The target is the NifT/FixU protein from Pseudomonadota.

Target sequence: MKVMVRRTAKGPSIYVPKKDLEQPVVEMEHPALWGGWVRLKNGWVLDLPEMAADTRLPVTVEARRRGEE

Starting nanobody sequence: ELQLVESGGGLVQAGGSLTVSCAASGRIDKSYYLGWSRQAPGKERELVAGIFGGDLEFYADTVKGRFTISRDNAKNTLYLQMNSLKPEDTAMYYCAASNSGAGYGRKFYWGQGTQVTVSG

Predicted structure:
């Protein structure tokens, strides 16, 4: 799914354009933001792609939501 | 190869404060994601705080408002200021860096850890 990774005053957040949904990141697999899973406040877990460490935010990427069947 | 060394851990009373430090053997600038993780006995390691893209701060909900991550680029040192400590904060605290970049592949650098024990 397409998501926009954004910076906010409270840290990184995920915006999902198709659902008009924005959720703060509350947990992540590694101190890396990219290339691992992140957990959102609503309980979603997304796999984020590898990106350069200095990637400017906001940026739109393809992410995979875990455990949704 | 980047080496990370934590210091400043110790025994502290509940409600107290402590600063842990992480010295890096080389430059840790905006090309690194930087963070602190902790692991209590029998638990999985969890990310506690991080700095991404040079200045974007992240805190786990369990420490938000009590812990502050910072860095001193001139000293290549990352800090975690811990206030209002609780027994639940007792853990080994690890410094971590990641240089996840398109040209390098992702590498994680971890220190050996510094023990923080909160009594009371």
């Amino acid at each position: 799914m397409k998501v926009m990774v954004r910076r906010t005053a409270k840290g990184p957040s995920i915006y999902v354009p198709k659902k008009d949904l924005e959720q703060p990141v509350v947990e992540m697999e590694h101190p890396a933001l990219w290339g691992g899973w992140v957990r959102l406040k609503n309980g979603w877990v997304l796999d984020l792609p590898e990106m350069a460490a200095d990637t400017r935010l906001p940026v739109t990427v393809e992410a995979r939501r875990r455990g949704e069947e | 190869e980047l080496q990370l060394v934590e210091s400043g851990g110790g025994l502290v009373q509940a409600g107290g404060s402590l600063t842990v430090s992480c010295a890096a053997s080389g430059r840790i600038d905006k090309s690194y994601y930087l963070g602190w993780s902790r692991q209590a006995p029998g638990k999985e390691r969890e990310l506690v705080a991080g700095i991404f893209g040079g200045d974007l701060e992240f805190y786990a909900d369990t420490v938000k408002g009590r812990f502050t991550i910072s860095r001193d680029n001139a000293k290549n040192t990352l800090y975690l200021q811990m206030n209002s400590l609780k027994p639940e904060d007792t853990a080994m605290y690890y410094c971590a860096a990641s240089n996840s970049g398109a040209g390098y592949g992702r590498k994680f650098y971890w220190g050996q850890g510094t023990q923080v024990t909160v009594s009371g």

All structures and binding effects here are model predictions, and experiments might show otherwise.

Round 1 makes the edit F52P in CDR2, and predicted binding is about unchanged. The binder's Phe52 rests against target Met28, Pro31, Ala32 and Leu33. Proline gives up Pro31 but adds a backbone hydrogen bond with Leu33, while the binder's Tyr33 loses hydrogen bonds elsewhere. Gains and losses may cancel, and the starting design remains the incumbent.

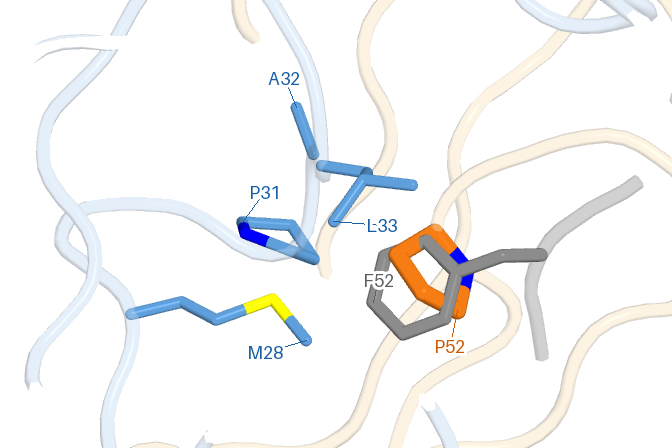
F52P, with the old side chain gray, the new one orange, and target Met28, Pro31, Ala32 and Leu33 blue. Each close-up shows one of several predicted models, with close polar atoms joined by dashes; a bond that most other predictions lack is treated as absent in the text.

Round 2 pairs F58L with F108Y and is predicted to weaken binding. In the incumbent, Phe58 covers a nonpolar patch of target Pro12, Val25, Val26 and Met28, and Phe108 meets target His30 and Ala32. The variant cannot be placed reliably, and neither edit can be blamed alone.

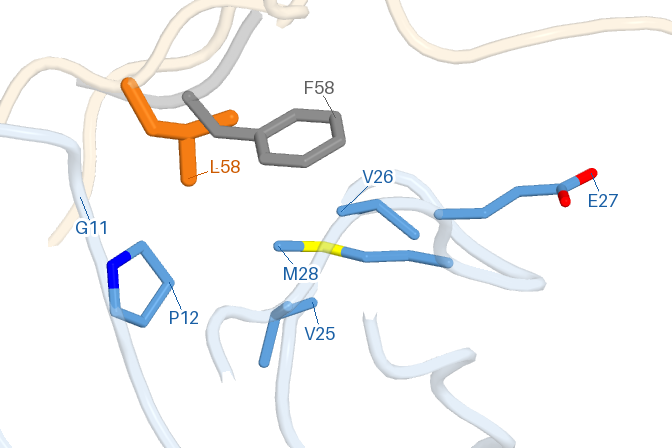
F58L beside target Pro12, Val25, Val26 and Met28.

Round 3, F52L, leaves predicted binding much the same. Leucine keeps target Met28 and trades Pro31, Ala32 and Leu33 for Pro12. Together with the proline result, this suggests that the position does not need an aromatic ring. The incumbent keeps Phe52.

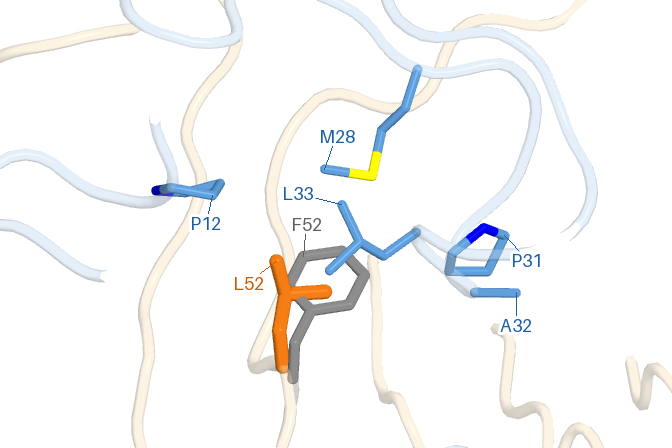
F52L among target Pro12, Met28, Pro31, Ala32 and Leu33.

With D55Y and L56E in round 4, the nanobody is predicted to bind far more weakly. The incumbent's Asp55 forms a salt bridge with target Arg7, and its Leu56 lies against target Arg7, Gly11 and Pro12. No dependable pose emerges for the variant. Removing the aspartate and putting a charge into a packing site could each contribute.

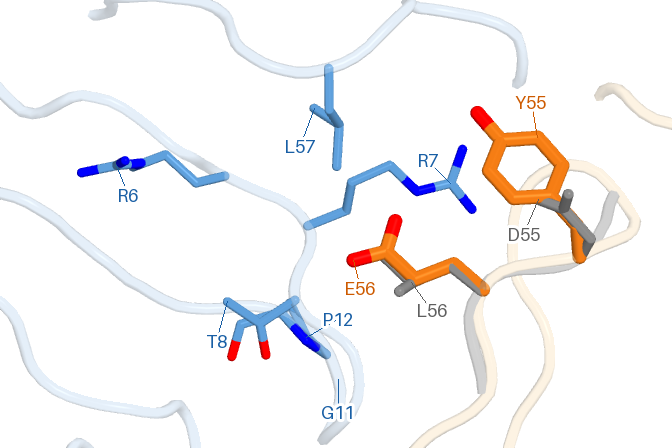
D55Y and L56E, laid onto the incumbent's pose, near target Arg7, Gly11 and Pro12.

Round 5 tries L56V, which is predicted to weaken binding. Valine is still nonpolar, but it is shorter and branches closer to the backbone, so it may not span target Arg7, Gly11 and Pro12 as leucine does. Its pose is too uncertain to confirm this.

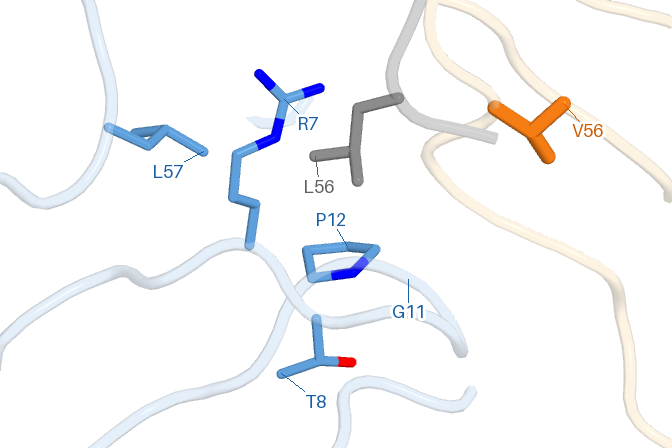
L56V, laid onto the incumbent's pose, near target Arg7, Gly11 and Pro12.

Round 6 combines Y33A in CDR1 with S98V in CDR3, and the variant is predicted to bind far more tightly. The binder's Tyr33 touches target Ala32, Trp34 and Ala53, with hydrogen bonds to Trp34 and the backbone of Ala52 and Ala53. Alanine retains only the Ala32 contact. Meanwhile, valine settles against target Pro31 and Ala32, which serine only grazes. Closer nonpolar packing, relief of crowding or both may outweigh the lost hydrogen bonds. Both edits enter the incumbent.

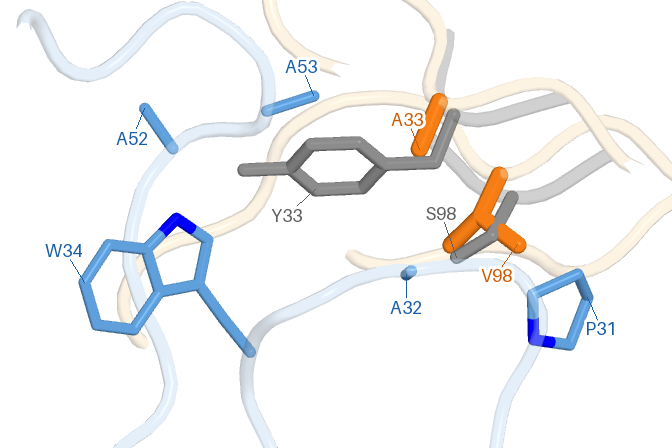
Y33A and S98V with target Pro31, Ala32, Trp34, Ala52 and Ala53.

F58W, in round 7, is predicted to weaken binding. Tryptophan keeps phenylalanine's contacts with target Pro12, Val26, Glu27 and Met28, but exchanges packing against Val25 for a hydrogen bond to its backbone. Elsewhere, binder Arg106 loses its salt bridge with target Glu50, and binder Trp110 leaves target Pro31. The larger ring may shift the whole nanobody.

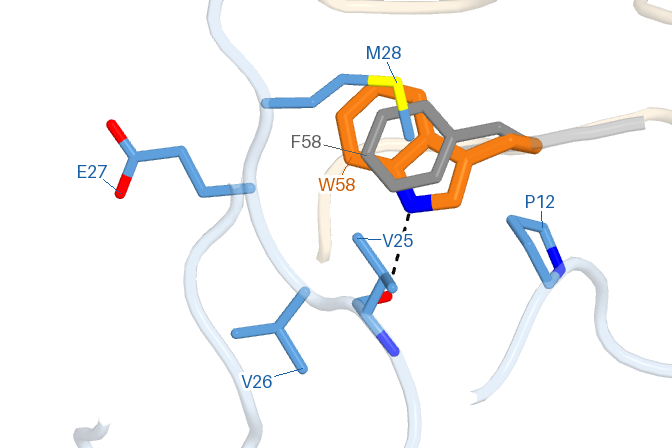
F58W against target Pro12 and Val25 through Met28.

Round 8 introduces G101Y and A102I in CDR3, and the result is predicted to bind much more weakly. Binder Gly101 only skims target Ala52, and binder Ala102 has no lasting contact. Their replacements merely brush the target around Glu50 and Ala52, so the contacts do not explain the loss.

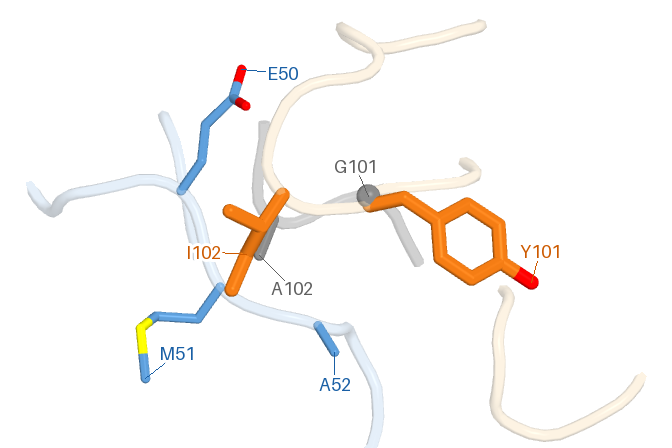
G101Y and A102I near target Glu50, Met51 and Ala52.

In round 9, L34S and F58L together are predicted to weaken binding sharply. The binder's Leu34 hardly reaches target Pro31, whereas its Phe58 covers the target patch around Val26, and the variant has no reliable pose. Leucine may cover that patch poorly, and serine may disturb the nanobody's own packing, but the effects cannot be separated.

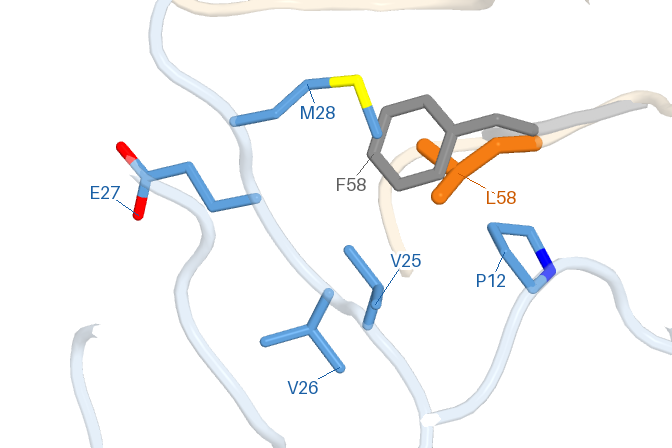
F58L at target Pro12 and Val25 through Met28.

Round 10 makes D55W, and the variant is predicted to bind far more weakly. Tryptophan lies against target Arg7, Thr55 and Leu57, and its backbone hydrogen bonds to Arg7, but the salt bridge is gone. Added contact surface appears to be a poor substitute for pairing the arginine's charge.

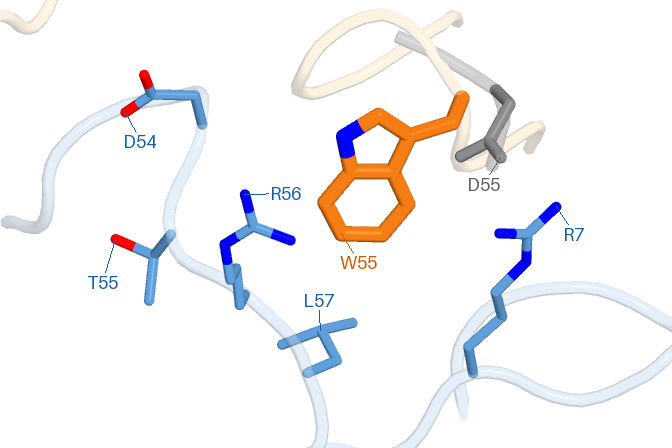
D55W beside target Arg7, Thr55 and Leu57.

The round 11 edit, F58V, is predicted to weaken binding greatly. The ring that covers target Pro12 and Val25 through Met28 is removed, and no trustworthy pose remains. With tryptophan and both leucine-containing variants also losing, phenylalanine seems to match this patch in size and shape.

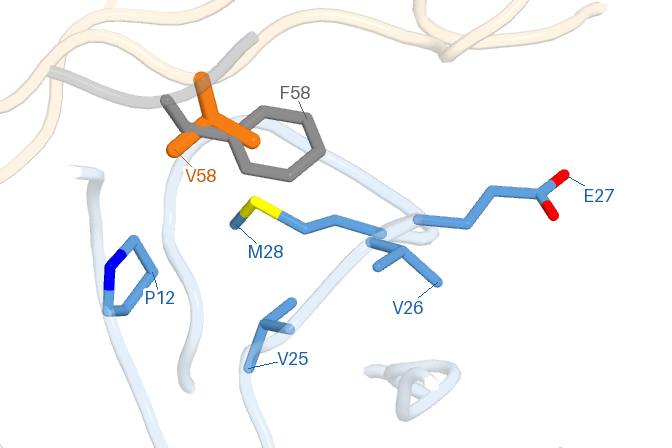
F58V facing target Pro12 and Val25 through Met28.

Round 12 makes Y104G in CDR3, which is predicted to strengthen binding. Tyrosine has no persistent target contact, whereas the glycine backbone hydrogen bonds to target Glu50. Glycine's flexibility may let the loop turn toward that carboxylate. The edit joins the incumbent.

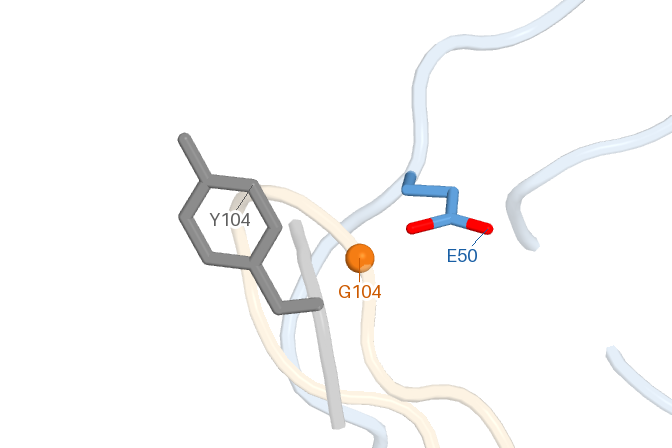
Y104G near target Glu50.

Round 13 combines L56Q and G101F, giving a variant predicted to bind much more weakly. Glutamine stays against target Arg7 and Gly11 and adds hydrogen bonds to Arg7 and the Thr8 backbone, but loses leucine's contact with Pro12. Binder Phe101, like glycine, only grazes the target, while binder Phe52 comes away from target Met28 and Pro31. Lost nonpolar packing may be the cost, though either edit could be responsible.

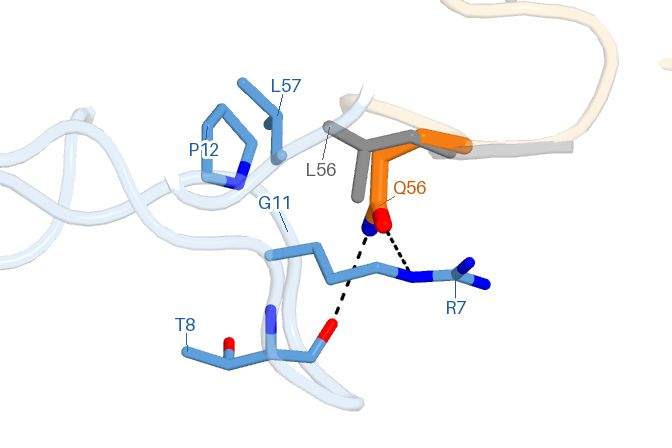
L56Q with target Arg7, Thr8, Gly11 and Pro12.

L56R, in round 14, is predicted to weaken binding severely. It replaces the leucine beside target Arg7, Gly11 and Pro12 with a long, positive side chain, and the variant cannot be placed with confidence. Repulsion from Arg7 may contribute, but the losses with every replacement here suggest a broader need for leucine's shape and nonpolar surface.

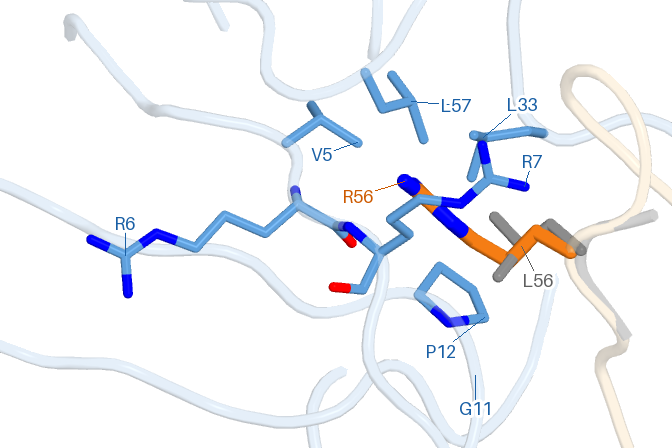
L56R, laid onto the incumbent's pose, near target Arg7, Gly11 and Pro12.

With F52R in round 15, the nanobody is predicted to bind far more weakly. Arginine keeps target Leu33 but leaves Met28, Pro31 and Ala32, reaching instead for the backbone of target Ala53 and Thr55. Binder Gly53 also loses its backbone hydrogen bond with target Ala53. Since proline and leucine are tolerated on the starting design, nonpolar character is probably what matters here.

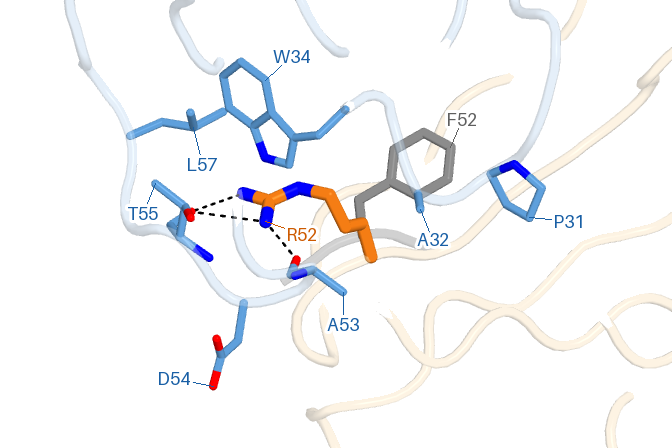
F52R among target Pro31, Ala32, Ala53 and Thr55.

Round 16 pairs G35N with S100G and is predicted to weaken binding by a wide margin. Asparagine meets target Pro31, which glycine scarcely reaches, and hydrogen bonds to its backbone, while binder Ala96 loses its contact with that proline. Replacing binder Ser100 removes a hydrogen bond to the backbone of target Met51. Crowding at the proline, the missing bond or both could be responsible.

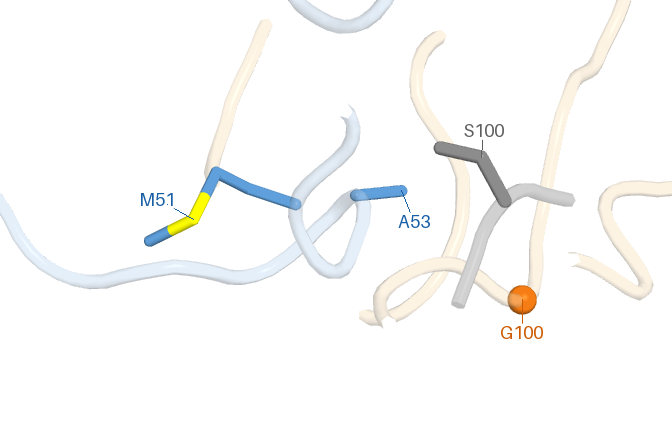
S100G beside target Met51 and Ala53.

Round 17 pairs K30R in CDR1 with E57L in CDR2, and the variant is predicted to bind more tightly. Lysine rests against target Asp54, whereas arginine only brushes Ala53 and Asp54. Binder position 57 skims target Lys10, Gly11 and Pro12 both before and after. These contacts do not account for the gain or show which edit supplies it. Both are carried forward.

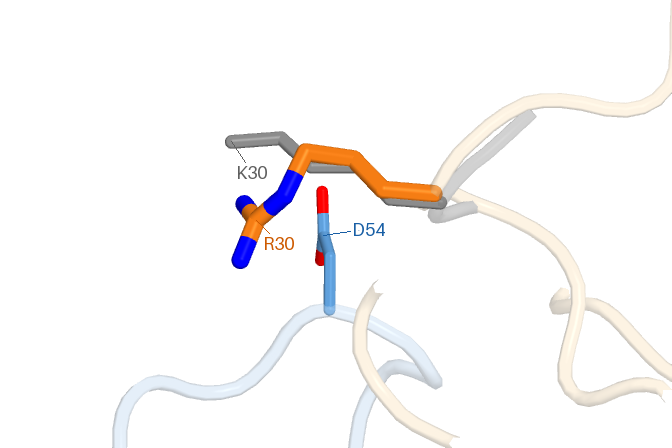
K30R near target Asp54.

Round 18 tries A33L, which is predicted to weaken binding greatly. Leucine keeps alanine's contact with target Ala32 and adds Ala53, but binder Phe52 loses its own contact with target Ala32. A larger side chain may crowd its neighbour, a reading that also fits the gain when tyrosine is removed alongside S98V.

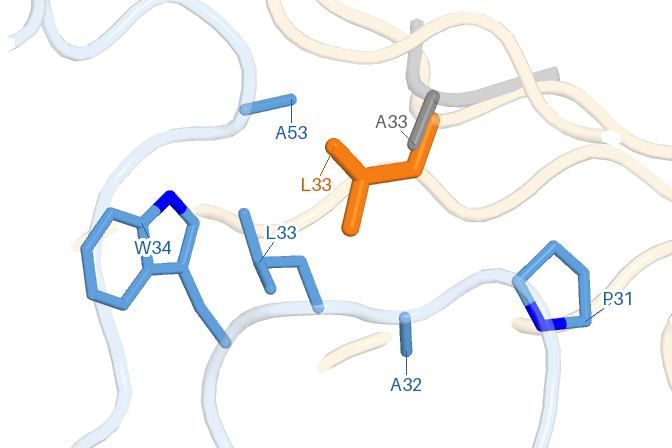
A33L with target Pro31 through Trp34 and Ala53.

The best design is the incumbent from round 17. It carries K30R, Y33A, E57L, S98V and Y104G, has a confidently modelled interface, and is predicted to bind far more tightly than the start.

Final nanobody sequence: ELQLVESGGGLVQAGGSLTVSCAASGRIDRSYALGWSRQAPGKERELVAGIFGGDLLFYADTVKGRFTISRDNAKNTLYLQMNSLKPEDTAMYYCAAVNSGAGGGRKFYWGQGTQVTVSG

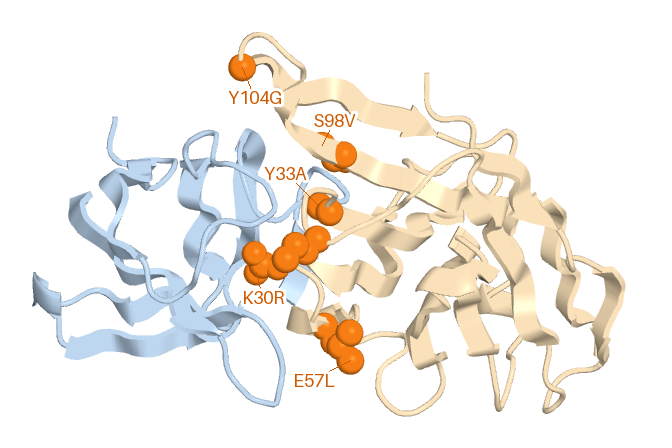
The final complex, with the target pale blue, the binder pale orange, and side chains that differ from the start as orange spheres.

Against this target, the predictions favor closely fitted nonpolar packing flanked by salt bridges. Binder Ala33, Leu47, Phe52, Ala96, Val98, Phe108 and Trp110 surround target Met28 and the loop from His30 to Leu33. Within that group, they favor a small residue at 33 together with valine at 98, and a nonpolar residue at 52. Binder Phe58 suits the target patch around Val26, and binder Leu56 suits the surface at target Gly11 and Pro12. Binder Asp55 and Arg106 pair with target Arg7 and Glu50 respectively, though Arg106 itself is untested. Glycine is preferred to tyrosine at binder position 104.

On the binder, the predictions disfavor bulk at 33, arginine at 52, loss of the acid at 55, and every tested replacement of Leu56 or Phe58. Aromatics at 101 also appear only in losing variants, though always with another edit. An extra hydrogen bond is not expected to help if it costs an existing salt bridge or nonpolar packing.